The target was FliS from Desulfobulbaceae, a chaperone for flagellar secretion.

Target sequence: MNGYTNNYLANQVNTASPEQLMLMLYDGAVRFAALAIKAIEENDPEKRATYINKTYAILSEFSATLDYDQDAQLAENLDALYSYMQQQLMNASLKNDPEPVKEVKTMLSDLRQTWAQAIEQNKQEQQPVQEVNGTTRGKHEHHPLAVAM

The binder was a nanobody, numbered here sequentially along its chain.

Starting sequence: QVQLVESGGGPVEAGGSLRLSCAASGRTFLIPNMAWFRQAPGKEREFLSVLIWLTGSTSIADSVKGRFTMSRDPAKITVYLQMNGLKPEDTAVYYCAARLYGTGGNPDDPSGYTDWGQGTQVTVSS

The two are predicted to dock like this:
């Protein structure tokens, strides 16, 4: 029934770069937040709990992977963002209110776009460097990604 | 909510420099970007620059590129506008602005910014 789709997803995950895995987690979190909103609006508490918990779990993973040694202040800011979103998810569940989940979904979409732009900029900077002017720049001048991944 | 407080304005002679500051307080972790605008008497607000907080990336309006630079203090939620080579036409009230949600839309559109400072006057004498 879903064997073909499951095999495709498993293969995609196994071959994805760390950057692509991060974006896939954001896409999943946005999708779970949307499903949670729908469950609240349809008054379906079982689906509400399922999709809020899945969104919450992805945020927990983002918090757990923060690298404070790279930039402690950025890591603290990102942790505060993830914790705020988790609190909003719990508020939505407690109050059966879709508005806090809509806020989380918007924040996740904005963060995803920011990271996607940083990833694209990093790809351009990682093109083979020619030493035309005798200056060699580092290939890893994207430390915000290193904090979040 | 967040609060934005600009400072550093004042009178300056043509050719001179000023550095404006905008300090944010409150729930500042909700700010995805901060921007500078200005408004001359009888004119609409003009976009000057935007900074994306998480990455530090900046964009400067063509009208002031080469003279104005936007930066931040990473230890504080504070942004700066360094203004060099000031001209009488730079006379305006300068505003700091922030969004709390959404990074979509055109950064030069004032209607996309949810929080504004009260502004600081810059007056450039000839």
């Amino acid at each position: 029934m879903n064997g073909y789709t499951n095999n495709y997803l498993a293969n995609q995950v196994n071959t994805a770069s760390p950057e692509q895995l991060m974006l896939m987690l954001y896409d999943g979190a946005v999708r779970f937040a949307a499903l949670a909103i729908k469950a609240i609006e349809e008054n379906d508490p079982e689906k509400r709990a399922t999709y809020i918990n899945k969104t919450y779990a992805i945020l927990s993973e983002f918090s757990a992977t923060l690298d404070y040694d790279q930039d402690a202040q950025l890591a603290e800011n990102l942790d505060a963002l993830y914790s705020y979103m988790q609190q909003q998810l719990m508020n939505a569940s407690l109050k059966n209110d879709p508005e806090p989940v809509k806020e989380v979904k918007t924040m996740l979409s904005d963060l995803r776009q920011t990271w996607a732009q940083a990833i694209e900029q990093n790809k351009q900077e990682q093109q083979p460097v020619q030493e035309v002017n005798g200056t060699t720049r580092g290939k890893h001048e994207h430390h915000p990604l290193a904090v979040a991944m | 909510q967040v609060q934005l407080v600009e400072s550093g304005g004042g009178p300056v002679e043509a050719g001179g420099s000023l550095r404006l500051s905008c300090a944010a307080s409150g729930r500042t972790f909700l700010i995805p970007n901060m921007a500078w605008f200005r408004q001359a008497p009888g004119k609409e607000r003009e976009f000057l620059s935007v900074l994306i907080w998480l990455t530090g990336s900046t964009s400067i309006a063509d009208s002031v590129k080469g003279r104005f630079t936007m930066s931040r203090d990473p230890a504080k939620i504070t942004v700066y506008l360094q203004m060099n080579g000031l001209k009488p036409e730079d006379t305006a009230v300068y505003y700091c602005a922030a969004r709390l949600y959404g990074t979509g839309g055109n950064p030069d559109d004032p209607s996309g910014y949810t929080d504004w400072g009260q502004g600081t006057q810059v007056t450039v004498s000839s």

The site was mostly helical, with greasy target residues such as Leu78, Leu81, Tyr84, Met107 and Trp115 alongside the acidic Asp110. The nanobody met it through its three binding loops, CDR1, CDR2 and CDR3. Every structure and binding verdict here was a prediction, with no experiment behind it. Each step made two mutations in the reference, the best nanobody up to that point.

We began with phenylalanine 29 to tryptophan in CDR1 and tyrosine 101 to aspartate in CDR3. Phe29 had rested against the target's Ala80, Leu81 and Tyr84, and Tyr101 against its Met107. If you made both, predicted binding went down sharply. No reliable pose emerged. Extra bulk, or a charge beside methionine, may have been responsible.

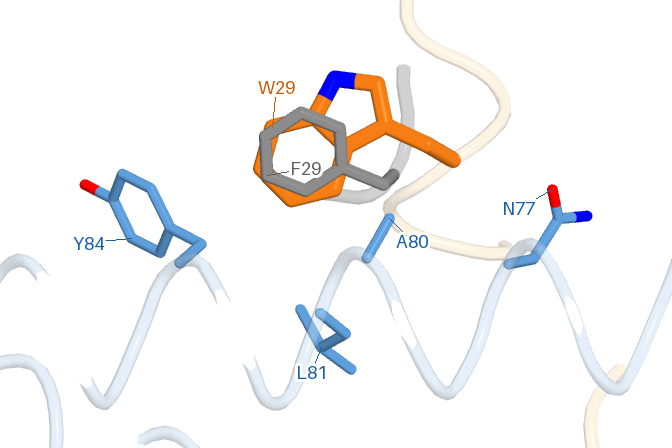
Phenylalanine 29 to tryptophan near Ala80, Leu81 and Tyr84, with the old side chain gray, the new one orange and target residues blue. Here and below, any dashes link polar atoms that lie close in one sampled model; the text counts only contacts that most of the models share.

Next came glycine 56 to asparagine in CDR2 and asparagine 106 to aspartate in CDR3, neither position having steady contact. The predicted effect was about neutral, and the reference stayed. Asn56 only grazed the target's Lys139 and Asp106 found no partner, so there was probably little to gain or lose.

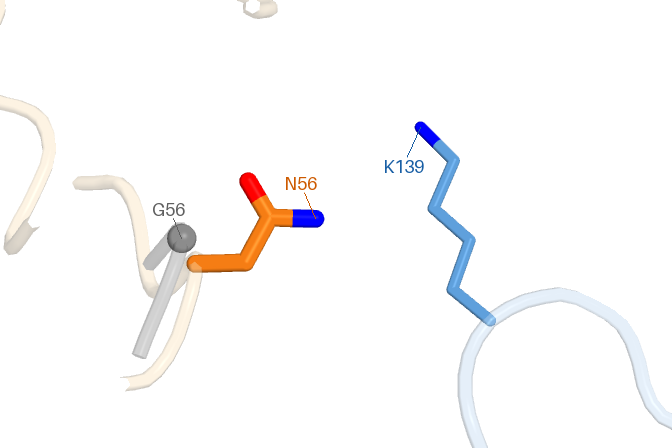
Glycine 56 to asparagine, with target Lys139.

Step three changed threonine 55 to isoleucine in CDR2 and glycine 102 to serine in CDR3. Thr55 had brushed the target's Thr114, Ala118 and Pro144, while the Gly102 backbone hydrogen-bonded to its Asp110. Modelled affinity was higher, and this became the reference. Ile55 packed against target Thr114, Gln117 and Pro144, Ser102 leaned on target Glu103, and the binder's Arg99 gained a salt bridge to Asp110. Fuller nonpolar packing plausibly helped, though the credit could not be divided.

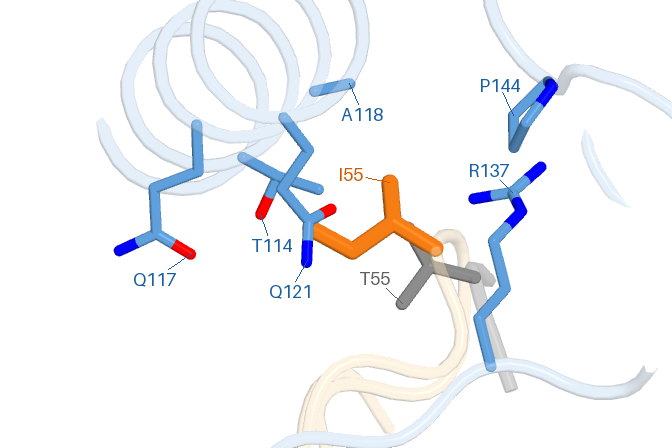
Threonine 55 to isoleucine, with target Thr114, Gln117 and Pro144.

Then came leucine 30 to phenylalanine in CDR1 and leucine 54 to tyrosine in CDR2. The leucines had lain against target Tyr84 and Leu78, respectively. The pair rendered the binder far less potent in the prediction. There was no dependable pose; perhaps a ring did not fit where leucine had.

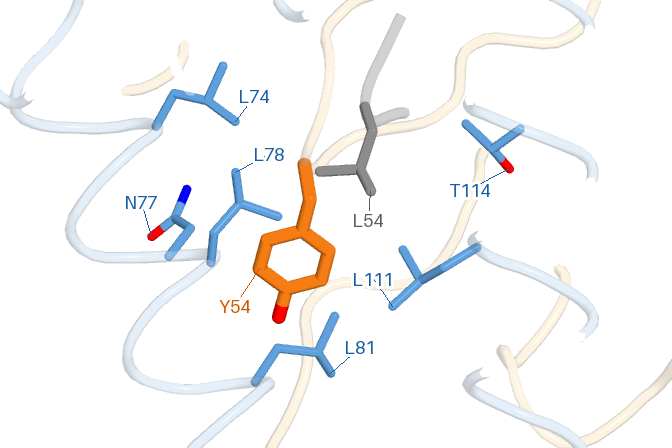
Leucine 54 to tyrosine, with target Leu74, Leu78 and Leu81.

Step five took proline 32 to phenylalanine in CDR1 and arginine 99 to lysine in CDR3. Pro32 had no steady partner, while Arg99 held the salt bridge to target Asp110. This counted as a predicted upgrade, and both were carried forward. Phe32 packed against Asp110, Lys99 made no lasting contact, and the binder's Ser57 lost a hydrogen bond to target Gln121. The ring's added surface may have outweighed those losses.

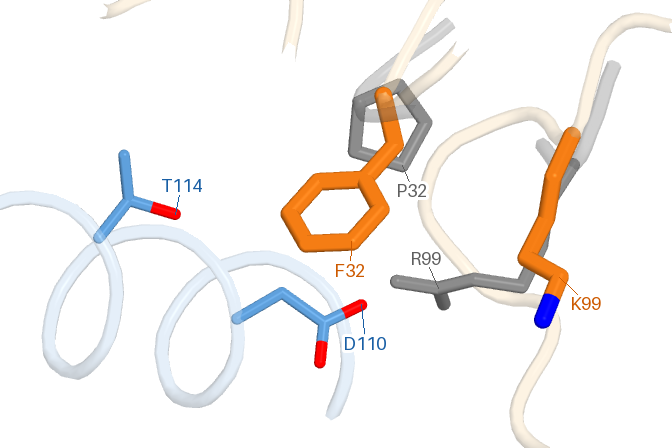
Proline 32 to phenylalanine and arginine 99 to lysine, with target Asp110 and Thr114.

Phenylalanine 32 to leucine followed, with tyrosine 101 to tryptophan. Phe32 had covered target Asp110, and Tyr101 by now touched target Leu81, Met107, Asp110 and Leu111. With these mutations, computed binding went down. Trp101 kept the same partners, but Leu32 only skimmed Asp110 and Thr114. That suggested lost packing, though tryptophan's bulk could also have mattered.

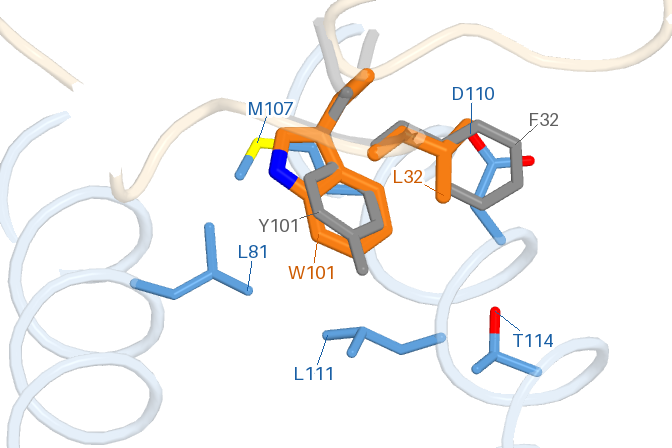
Tyrosine 101 to tryptophan and phenylalanine 32 to leucine, with target Leu81, Met107, Asp110 and Leu111.

Step seven made phenylalanine 29 to glutamine and leucine 30 to aspartate, where both old residues had pressed on target Tyr84. The predicted effect was strongly unfavorable. No trustworthy pose remained, probably because polar groups gave up water for little return on this greasy patch.

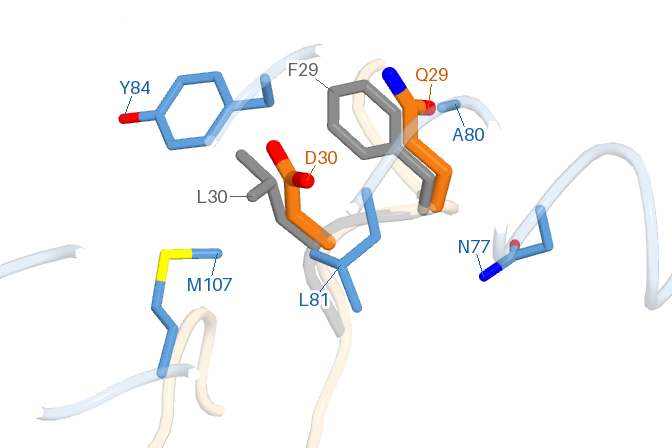
Phenylalanine 29 to glutamine and leucine 30 to aspartate, laid onto the earlier pose near target Leu81 and Tyr84.

Also in CDR1 came threonine 28 to leucine and leucine 30 to methionine. Thr28 had grazed target Asn77, and Leu30 had packed against Tyr84. The variant's computed affinity was far below the reference's. It could not be placed with confidence, and the contacts did not explain why.

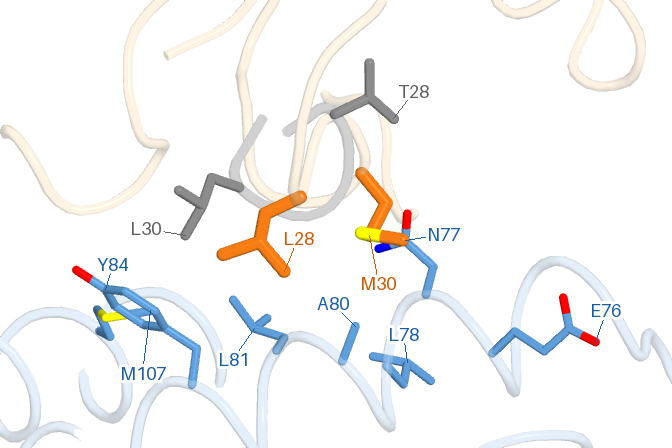
Leucine 30 to methionine and threonine 28 to leucine, laid onto the earlier pose near target Asn77 and Tyr84.

Step nine paired arginine 27 to tyrosine, in CDR1, with leucine 54 to isoleucine. Arg27 had brushed target Tyr84, while Leu54 sat against target Leu78, Thr114 and Trp115. These left the binder much less potent, as modelled. No firm pose appeared. Isoleucine branches nearer the backbone and may have fitted poorly, but the tyrosine was equally suspect.

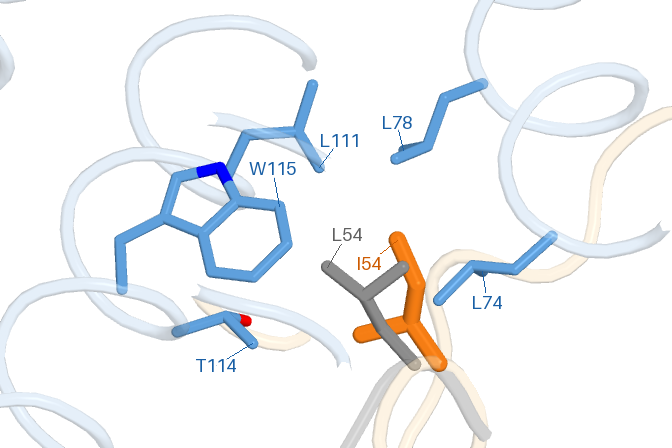
Leucine 54 to isoleucine, with target Leu78, Thr114 and Trp115.

Then came phenylalanine 29 to threonine and tyrosine 101 to histidine. The old rings had covered the target's Ala80, Leu81 and Tyr84, and its Leu81, Met107, Asp110 and Leu111, respectively. This was a large predicted downgrade. The pose was uncertain, plausibly because smaller, more polar side chains covered those patches poorly.

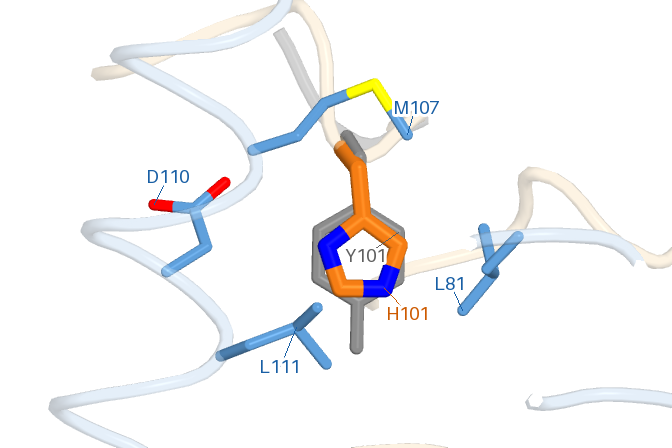
Tyrosine 101 to histidine, with target Leu81, Met107, Asp110 and Leu111.

Step eleven made tyrosine 101 to phenylalanine and serine 102 to glycine. Tyr101 had occupied that same patch, while Ser102 only brushed target Glu103, Thr106, Met107 and Asp110. If you made both, predicted binding went up greatly, giving a new reference. Phe101 kept its predecessor's partners, and Gly102 restored the backbone hydrogen bond to Asp110. The binder's Ser57 regained target Gln121, while its Leu54 let go of Thr114. Shedding a hydroxyl among greasy neighbors may have helped, as may glycine's backbone freedom.

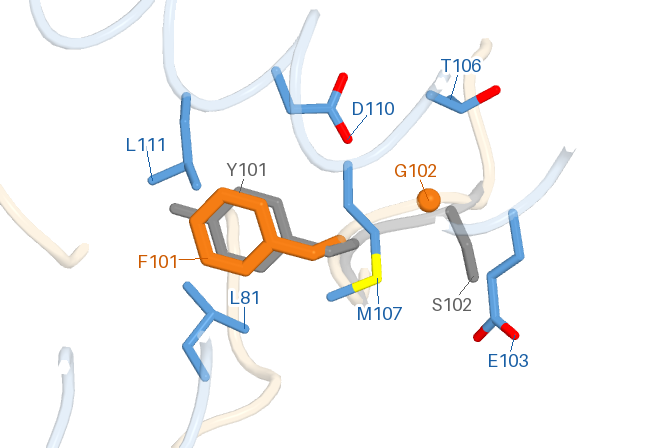
Tyrosine 101 to phenylalanine and serine 102 to glycine, with target Leu81, Met107, Asp110 and Leu111.

Next were leucine 30 to isoleucine and, in CDR3, glycine 104 to aspartate. Leu30 had rested on target Tyr84, and Gly104 had skimmed Thr106. The computed effect was very unfavorable. Ile30 merely grazed target Leu81, and Asp104 had no steady partner. The binder's Leu54 and Ile55 also lost target Trp115 and Gln117, respectively, suggesting that a local misfit had spread.

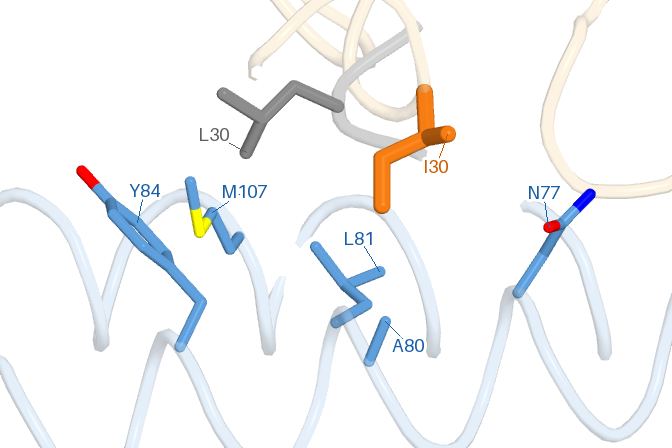
Leucine 30 to isoleucine, with target Leu81 and Tyr84.

Step thirteen changed arginine 27 to lysine and leucine 54 to arginine. Arg27 had lightly touched target Tyr84, and Leu54 had packed against Leu78 and Trp115. Predicted affinity was much lower than the reference's. Lys27 made no steady contact, while Arg54 lay against target Leu74 and hydrogen-bonded to Asn77. That bond apparently did not repay the lost hydrophobic packing.

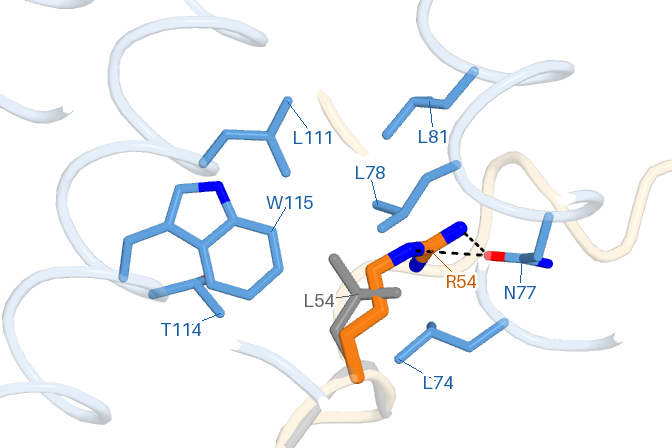
Leucine 54 to arginine, with target Leu74, Asn77, Leu78 and Trp115.

Threonine 28 to serine came with leucine 30 to tryptophan, replacing light contact with target Asn77 and packing on Tyr84. They rendered the modelled binder far less potent. The pose shifted, with Ser28 unengaged and Trp30 against Asn77. The binder gained contacts with target Asp110, Thr114 and Trp115, but its Phe29 lost Ala80, Leu81 and Tyr84. The bulky tryptophan may have pried it away.

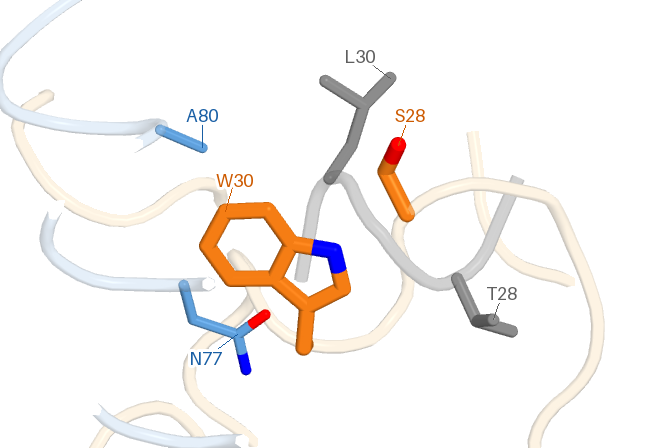
Leucine 30 to tryptophan and threonine 28 to serine near target Asn77 and Ala80, with the old binder laid onto the new pose.

Step fifteen made phenylalanine 29 to leucine and glycine 102 to tyrosine. Phe29 had covered target Ala80, Leu81 and Tyr84, and Gly102 had bonded to Asp110. This amounted to a major predicted downgrade. No credible pose resulted; leucine may have covered too little, or tyrosine crowded the helix.

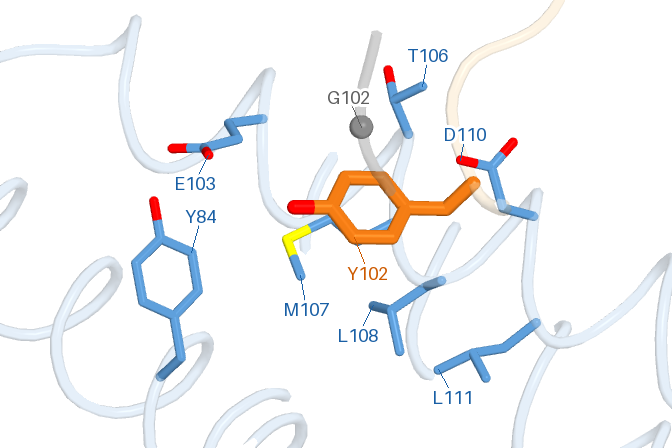
Glycine 102 to tyrosine, laid onto the earlier pose near target Thr106, Met107 and Asp110.

Arginine 27 to tyrosine was then paired with glycine 56 to arginine. Arg27 had brushed target Tyr84, and Gly56 its Arg137 and Glu141. With both made, computed binding fell steeply. The pose was unresolved, and such light contacts offered little explanation, although the tyrosine was shared with step nine.

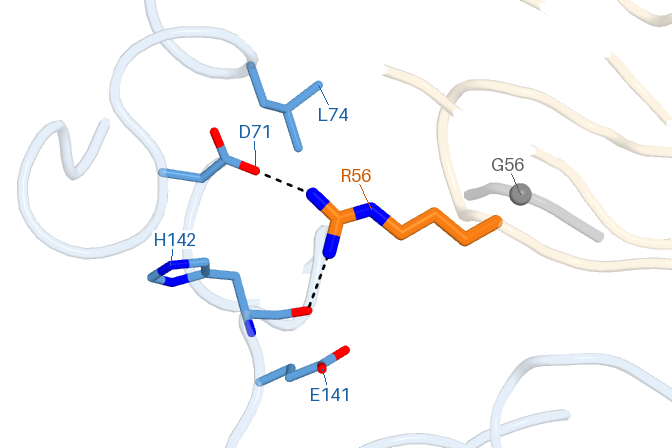
Glycine 56 to arginine, with target Asp71, Glu141 and His142.

Step seventeen combined isoleucine 55 to threonine with glycine 102 to tyrosine. Ile55 had packed against target Thr114, Gln117 and Pro144, and Gly102 had bonded to Asp110. The predicted effect was heavily unfavorable. No convincing pose appeared. Earlier designs had accommodated Thr55, so suspicion fell mainly on the tyrosine.

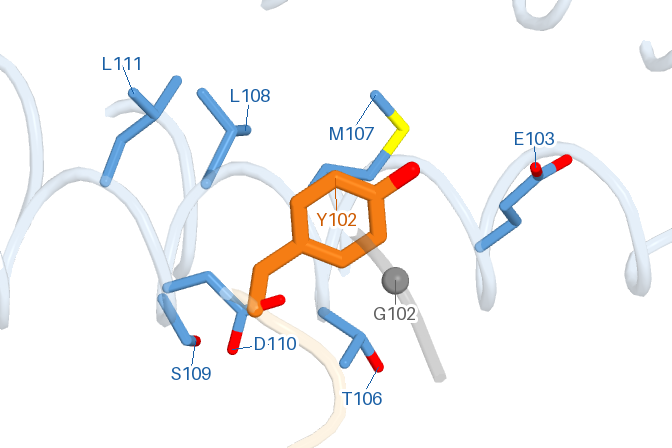
Glycine 102 to tyrosine, laid onto the earlier pose near target Glu103, Met107 and Asp110.

The best design was the one from step eleven, with a confidently modelled interface and predicted binding far better than the start's. It carried proline 32 to phenylalanine, threonine 55 to isoleucine, arginine 99 to lysine and tyrosine 101 to phenylalanine.

Final sequence: QVQLVESGGGPVEAGGSLRLSCAASGRTFLIFNMAWFRQAPGKEREFLSVLIWLIGSTSIADSVKGRFTMSRDPAKITVYLQMNGLKPEDTAVYYCAAKLFGTGGNPDDPSGYTDWGQGTQVTVSS

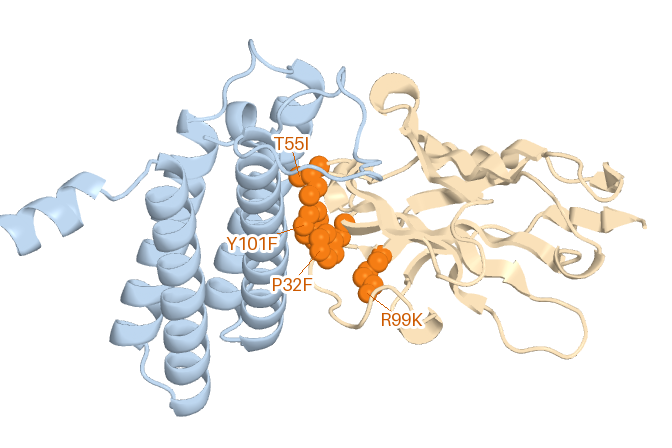
The final complex, target pale blue and binder pale orange, with side chains that differ from the start as orange spheres.

So what did this target want? The predictions favored well-fitted hydrophobic side chains: binder Phe29 and Leu30 on the target's Tyr84 patch, Leu54 against Leu78 and Trp115, Ile55 against Thr114, Gln117 and Pro144, and Phe101 among Leu81, Met107 and Leu111. At target Asp110, they favored a ring at binder position 32 and a backbone hydrogen bond from Gly102. Polar contacts completed the interface, linking binder Ser57 to target Gln117 and Gln121, framework Arg72 to Glu141, and the Pro74 backbone to Gln73.

Because mutations came in pairs, individual blame remained an inference. Still, the predictions argued against charged or more polar replacements on the greasy patches, tyrosine at binder position 27 or 102, and every substitute tried for the binder's Phe29, Leu30 or Leu54, even closely related ones.